Side-chain changes in a minibinder for an HpcH/HpaI aldolase domain protein

The starting design is a 67-residue minibinder that lays two helices against an HpcH/HpaI aldolase/citrate lyase domain-containing protein from Pseudomonadota.

Target sequence: MKNLLKEKLRKNIPFAGVTLNFGSIRATEILARSGFDFLMVDLQHGNFDKNSAMDSIHAILATDTVPLARISDNNPGAINDVLDAGAQGVVIPMVDNAEDARKAVRAALYSPLGKRSKGGSAPIIYGDDYAKKANDEIMIIVMIETADAVNNINNIFAVKGISACLVGTSDLSLDMDCSRDSEELRAAINKVIEAGEKYGVPVGSAVGSTAEITKFTEPKPAFYLISHDQGLLKSAAEMMAKDLKLAMKHKE

Starting design: MSDERALKRHEKMIAHAKEYLDRVIEDEKGGTEFTPAQKRFVYYLYAFLVDRYEVTLREYEEEKRRQ

Co-folded model of the target and the binder:
Amino acid sequence: MKNLLKEKLRKNIPFAGVTLNFGSIRATEILARSGFDFLMVDLQHGNFDKNSAMDSIHAILATDTVPLARISDNNPGAINDVLDAGAQGVVIPMVDNAEDARKAVRAALYSPLGKRSKGGSAPIIYGDDYAKKANDEIMIIVMIETADAVNNINNIFAVKGISACLVGTSDLSLDMDCSRDSEELRAAINKVIEAGEKYGVPVGSAVGSTAEITKFTEPKPAFYLISHDQGLLKSAAEMMAKDLKLAMKHKE
Amino acid sequence: MSDERALKRHEKMIAHAKEYLDRVIEDEKGGTEFTPAQKRFVYYLYAFLVDRYEVTLREYEEEKRRQ
């Protein structure tokens, strides 16, 4: 087992991925071949259950794309379910303090670093040495999405075993009562990135568009989460409909 | 992305699952290596990977035709 996202983090190579909300194996298979570095199977806000998430994780694993999964809450069973299905990283929502982070790390790692038990399809898919490699290759990604979490960031990042952080910019801006393009949100993102540099925790950001990526100055996020399957389909369909209307009216 | 890499990766996943399926079949003769739930899971996993292989194969064949 080798996690290509962790390799990119060590080399300071930026990467990007998309959220899966449909709960559709066919949409998953299309997007897994579309050139994203990762897909995040979303059990928090998506239409996935345990079994449909497992099927999509398996389908992503048949490609060069990395499967991440966002669990519904910070629950050891939910963490184990997605990792046992073969996800190469787990995204933990609503991490506000060090205790939340320690709980997630303890659930995600095998002994001696945690309390994860063996099971599921991961040892089958990856091979018999999976349990020996998993602690080094699994990404534990904590989401920072509240003002309280930003204020606690040093205590959160001091927890050993956190692989990376994802700033949930939509929920963070809502909690801070500011706009997504505000100086307040940018300052909060910068504070989290600077803490990540201090503690060796790479920080990614959710973004609303590729234009938001080009607006970052130093310090920049290490990776990006942009859009979701429903949004990609909607945008492509609307563009095709507009192009068809123009083409049908074009005089040669 | 090379659809040949995806084809080989999917085949490797099937091969690993087949090794486990062979162990489950042997265990059904009176062994205790697997629980009933684990046996059902290995059967499901193997069947799923084989079923979805048609998609991976089709993508590879389409890429080859474009060359």

On binder helix 1, R5 and R9 form salt bridges with target D64, H10 and M13 rest on target A62, and H16 and Y20 reach the target stretch from I124 to D128. On helix 2, F41, Y44, L45 and F48 cover a patch around target M54, D55 and H58, while R52 pairs with target E29.

All structures and binding outcomes here are computed, and none has been checked by experiment. Each round alters the baseline, meaning the best design so far. Residues belong to the binder unless marked as the target's.

Round 1. If the D3->L/H16->Q variant were built, would it be expected to outbind the starting design? Prediction: most likely, yes. D3 has no lasting contact, whereas L3 lies against target R33. Q16 gives up histidine's hydrogen bond to the target I125 backbone and only grazes that region. Target R33 also gains a backbone hydrogen bond with M1 and a salt bridge with E59, while losing its bond to T56. Neither change can be credited alone, and both enter the baseline.

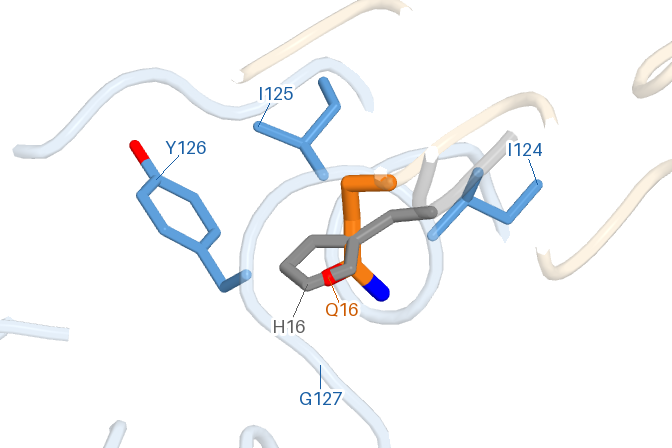
H16->Q beside target I124, I125 and G127, with the old side chain gray, the new one orange and target residues blue. Only one of the repeated predictions is pictured each time, with dashes for its possible hydrogen bonds; the text goes by what most predictions agree on, which may be fewer bonds.

Round 2. Might the A6->V/L45->Y variant be expected to bind more poorly? Prediction: no, it should bind far better. V6 settles against target R33, which alanine only brushes. Y45 keeps leucine's contact with target H58 and trades target I124 for I125, while Y20 gains hydrogen bonds to the target backbone at P123 and D128. The larger side chains may fill the interface more snugly. Both changes are carried forward.

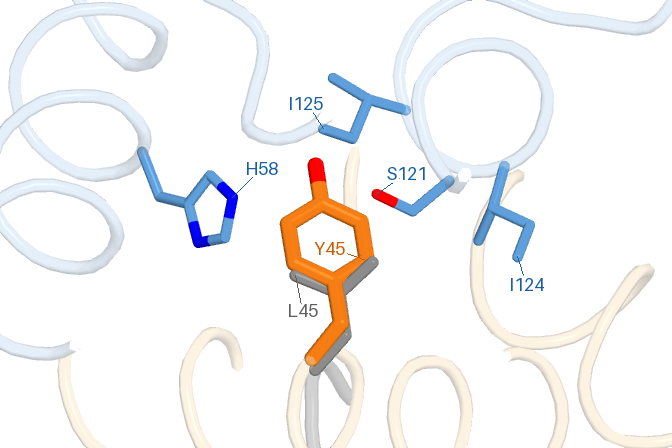
L45->Y with target H58, S121, I124 and I125.

Round 3. Is predicted binding gained or reduced with R9->F/R23->K? Prediction: reduced, so the baseline stays. K23 preserves the salt bridge to target D128. F9 lies along target A62, T63 and D64, but cannot reproduce arginine's backbone hydrogen bond or salt bridge there. Those polar losses are a plausible cause, though Y20 also loses some contacts.

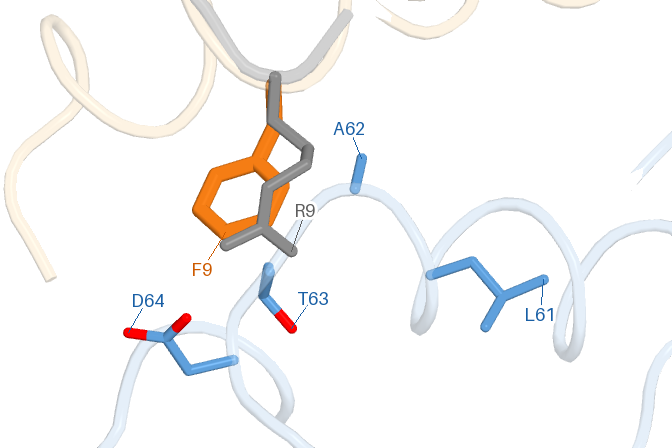
R9->F with target L61, A62, T63 and D64.

Round 4. Is the Y45->K/R52->A variant modelled as a poorer binder than the baseline? Prediction: yes, far poorer. The changes remove a ring that sits on target H58 and I125, along with the salt bridge to target E29. The variant cannot be placed reliably on the target, so there are no new contacts to interpret.

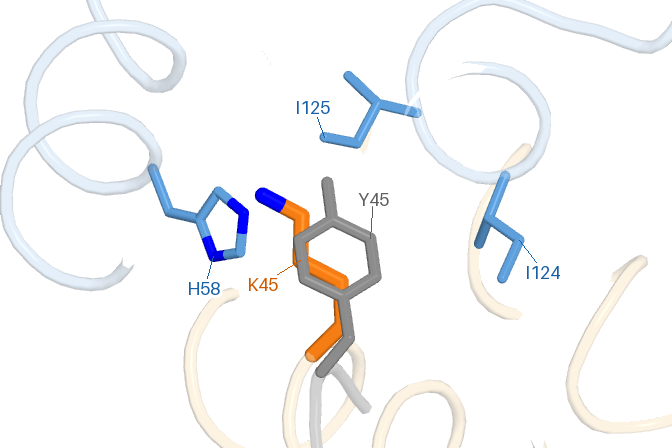
Y45->K with target H58, I124 and I125.

Round 5. True or false: F48->H/R52->G would boost predicted affinity. Prediction: false; it falls steeply. H48 stays against target D55 and H58 and adds a hydrogen bond to the backbone of the former, but leaves target I25. G52 loses arginine's contacts with target I25 and E29, and glycine may also loosen the helix. This pair alone cannot show which change costs more.

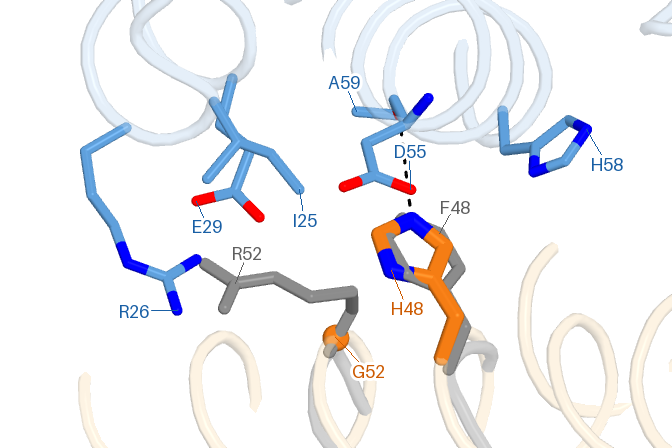
F48->H/R52->G with target I25, E29, D55 and H58.

Round 6. Should we expect Q16->L/F48->N to boost binding? Prediction: no, expect about the same. In the current baseline, Q16 hydrogen-bonds to the target backbone at I124 and I125, whereas L16 leans on target Y126. N48 only skims target D55, while Y44 and Y45 pick up packing. Either both positions are tolerant or gains offset losses. The baseline is kept.

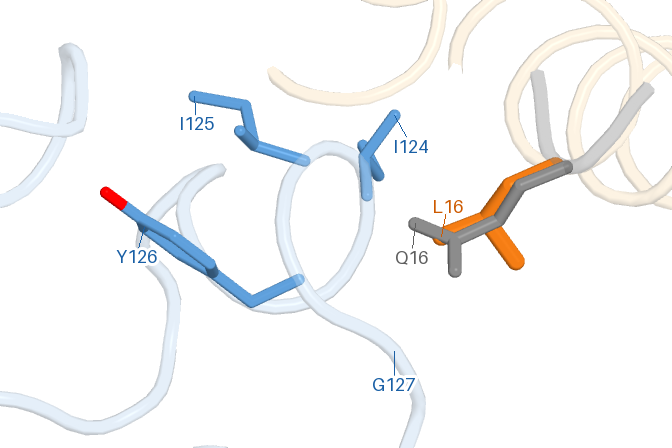
Q16->L with target I124, I125, Y126 and G127.

Round 7. If built, would the V6->Y variant be expected to beat the baseline? Prediction: probably not; it would fall short. Tyrosine keeps valine's contact with target R33 and spreads onto target A62 and T63, while M1 loses its packing against target D64. The ring may crowd this corner, so touching more of the target need not help.

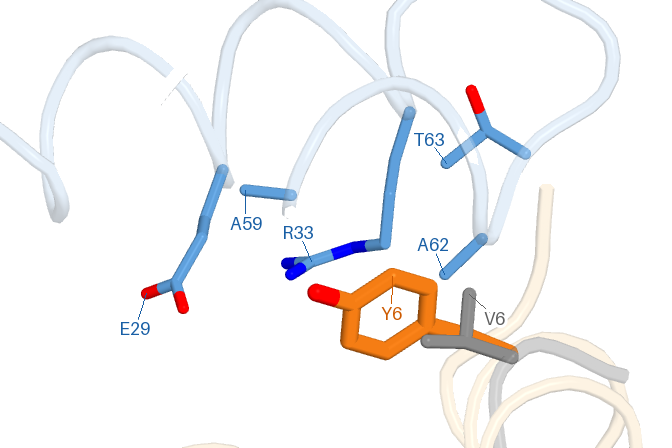
V6->Y with target R33, A62 and T63.

Round 8. Might M1->R/Y20->A be expected to weaken binding? Prediction: yes, poorer binding is expected. M1 bonds to the target R33 backbone and rests on target T63 and D64, but R1 finds no stable partner. A20 hardly reaches target I124 and lacks tyrosine's hydrogen bonds to target P123 and D128. Either loss could explain the decline.

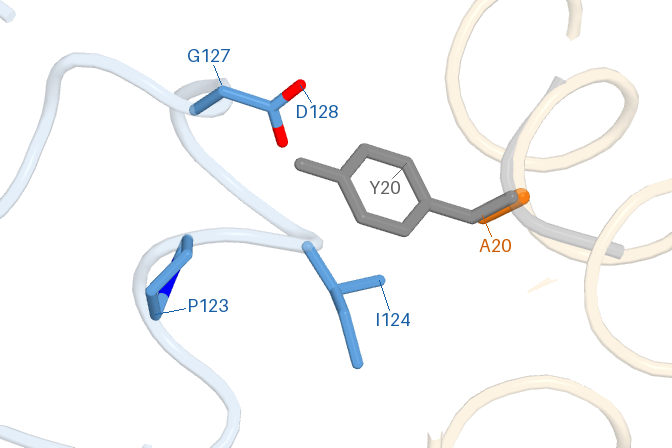
Y20->A with target P123, I124 and D128.

Round 9. Is computed binding gained or reduced with R52->M? Prediction: reduced. Arginine lies against target I25 and pairs with target E29, despite the like charge of target R26 nearby. Methionine touches target A59 instead, and Q16 loses its bond to target I124. This single change suggests that the salt bridge is worth more than any relief from repulsion.

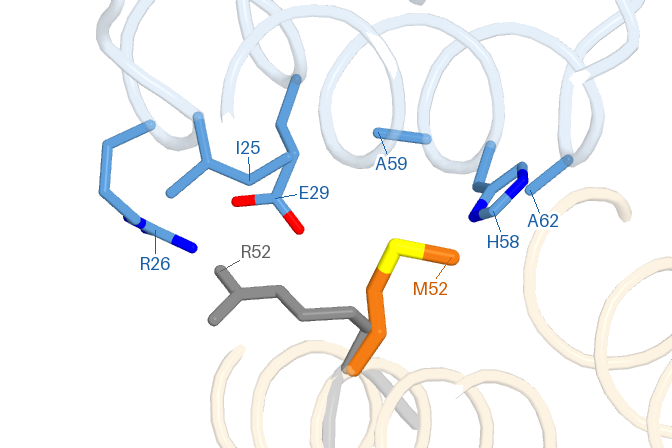
R52->M with target I25, R26, E29 and A59.

Round 10. Is the F48->H/V55->A variant predicted to be a poorer binder than the baseline? Prediction: no, a roughly equivalent one, and it is not adopted. H48 keeps only target D55 as a partner, A55 gives up a marginal contact with target R26, and Q16 loses its hydrogen bonds to the target. Since H48 is tolerated here, R52->G probably accounts for most of the drop in round 5.

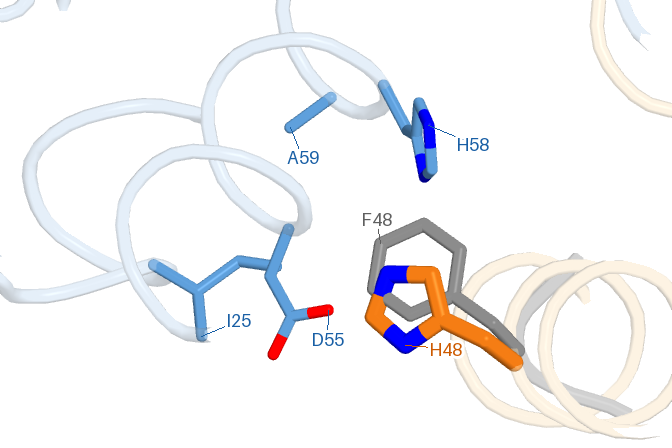
F48->H with target I25, D55 and H58.

Round 11. True or false: Q38->G/R52->A would raise modelled affinity. Prediction: false; it drops sharply. In the baseline, Q38 hydrogen-bonds to the target backbone at G119 and G120, so the pair removes polar anchors from widely separated parts of helix 2. As in round 4, which shares R52->A, no trustworthy arrangement of the complex emerges, and each change's share is unclear.

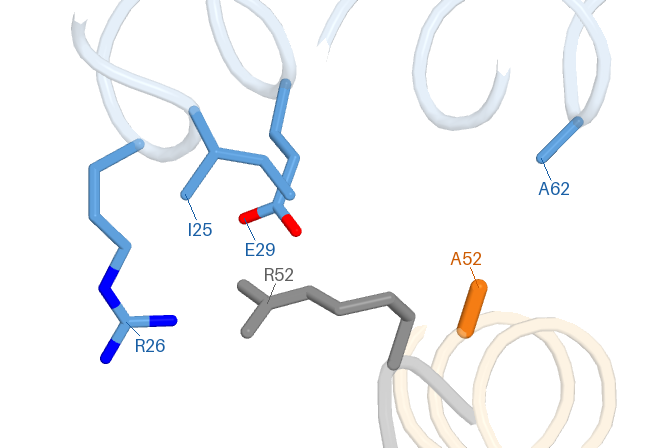
R52->A with target I25, R26 and E29.

Round 12. Should we expect R52->Y to strengthen binding? Prediction: no, expect a large decline. Tyrosine presses against target E29 and A59 but offers no positive charge to pair with the glutamate. Q16 loses its hydrogen bonds to the target, and E59 its salt bridge to target R26. The rigid ring may disturb the binder's seating more than flexible methionine does.

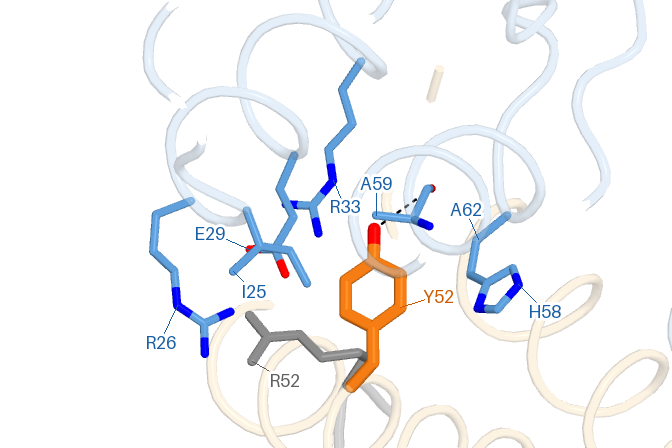
R52->Y with target I25, R26, E29 and A59.

Round 13. Assuming the L3->S/F41->R variant were built, would it be predicted to outbind the baseline? Prediction: probably not; it would be weaker. S3 lets go of target R33. F41 nestles among target M54, H58, S121, I124 and I125, whereas R41 meets only target G120, and R9 also loses its salt bridge. A charge likely suits that largely nonpolar pocket poorly, though both changes may contribute.

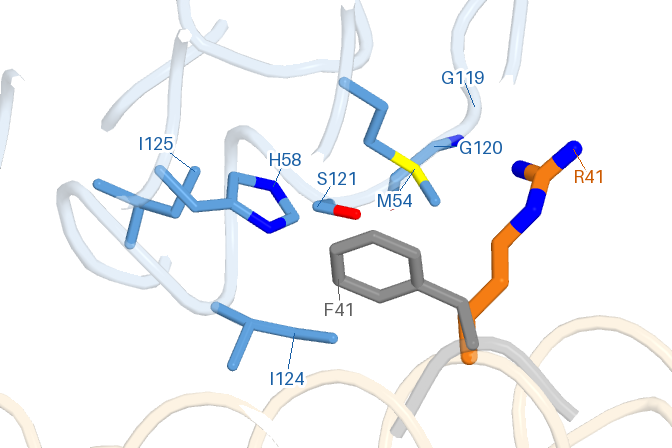
F41->R with target M54, H58, G120, I124 and I125.

Round 14. Might the H10->Y variant be expected to bind less well? Prediction: no, it should bind better. Both rings rest on target A62, and the contacts do not explain the gain. Tyrosine may simply cover that small nonpolar side chain more fully. Y10 joins the baseline.

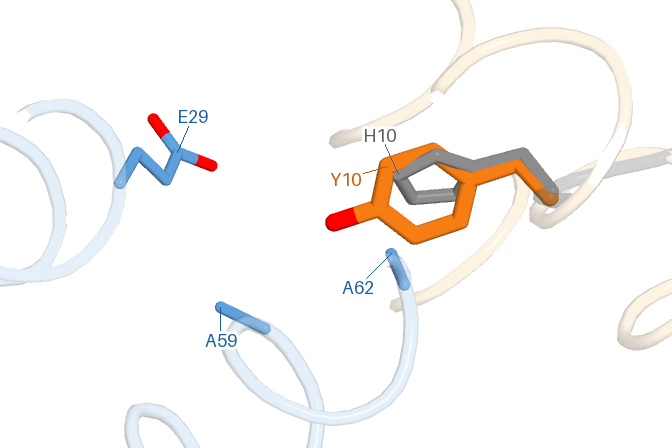
H10->Y with target E29, A59 and A62.

Round 15. Is modelled binding gained or reduced with Y20->M? Prediction: neither; it is about level, and Y20 stays. Methionine keeps the packing against target I124 while giving up the hydrogen bonds to target P123 and D128. Nonpolar reach may therefore matter more here than those bonds, which also fits the poorer result for the pair containing A20.

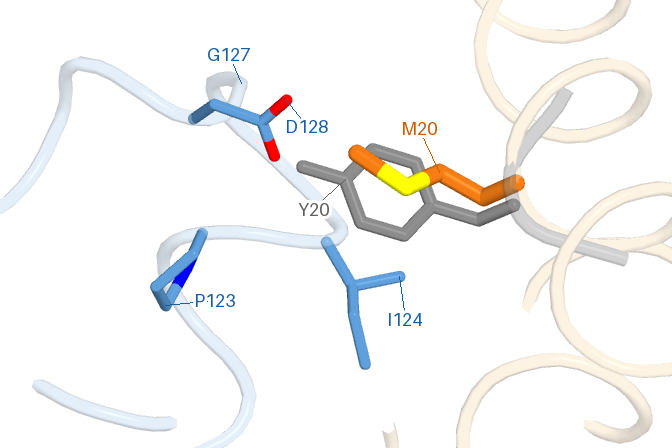
Y20->M with target P123, I124 and D128.

Round 16. Is the R9->Y/R52->K variant expected to be a poorer binder than the baseline? Prediction: yes, much poorer. K52 retains the contact with target I25 and the salt bridge to target E29. Y9 sits on target L61 and A62 without arginine's polar links to target T63 and D64, and nearby V6 and M13 lose packing. Together with round 3, this points toward position 9, though lysine may carry its own cost.

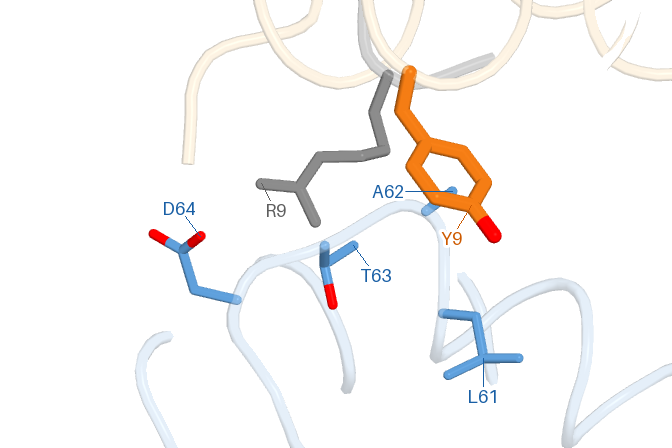
R9->Y with target L61, A62, T63 and D64.

Round 17. True or false: M1->R/F41->L would boost computed affinity. Prediction: false; it goes down. R1 again has no lasting contact. L41 trades phenylalanine's pocket for target G120, and Q38 loses its hydrogen bonds to the target backbone. Being nonpolar may not be enough at position 41, but neither change is tested alone.

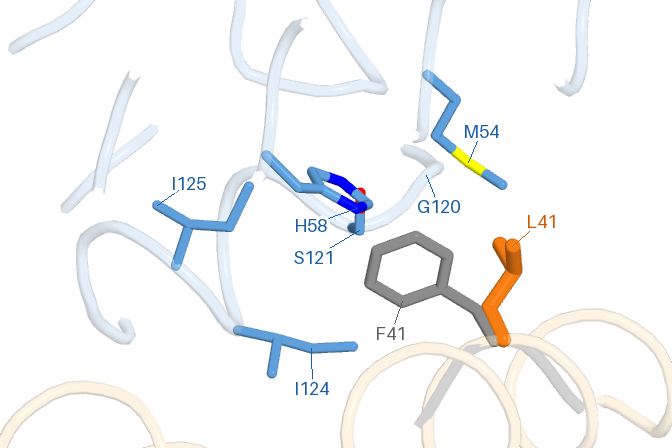
F41->L with target M54, H58, G120, I124 and I125.

The best design overall is the round 14 variant, which carries D3->L/A6->V/H10->Y/H16->Q/L45->Y. It is predicted to bind far better than the start, and its interface is modelled with confidence.

Final design: MSLERVLKRYEKMIAQAKEYLDRVIEDEKGGTEFTPAQKRFVYYYYAFLVDRYEVTLREYEEEKRRQ

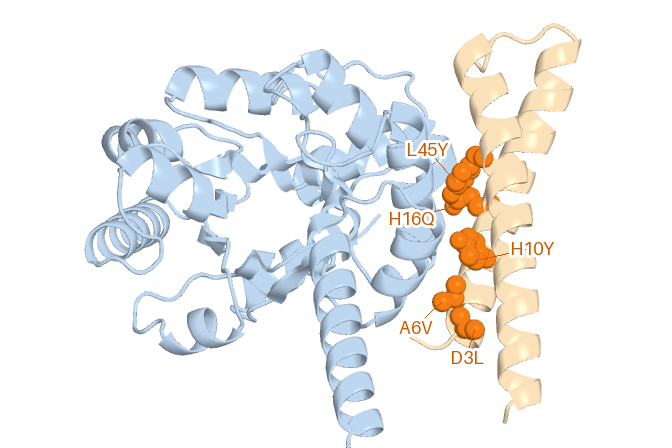
The whole final complex, with the target pale blue, the binder pale orange and side chains that differ from the start as orange spheres.

For this target, the predictions favor a nonpolar, aromatic core bordered by positive charges that meet acidic target residues. The clearest case is R52, paired with target E29: every variant replacing it fares worse. R9, paired with target D64, appears to play a similar part, although it is only changed alongside other positions.

In the core, the favored design has F41 in the pocket around target M54 and I124, Y45 on target H58 and I125, and Y10 on target A62. Only Y10 is shown to help on its own. Beside target R33, the predictions favor the aliphatic L3 and V6, with M1 kept next to them. Position 20 seems to need a side chain long enough to cover target I124, either tyrosine or methionine, while positions 16, 48 and 55 look more forgiving.

The predictions argue against uncharged residues at 52 and a bulky ring at 6. With less certainty, because the changes come in pairs, they also disfavor aromatics at 9, arginine at 1, and arginine or leucine in place of the ring at 41.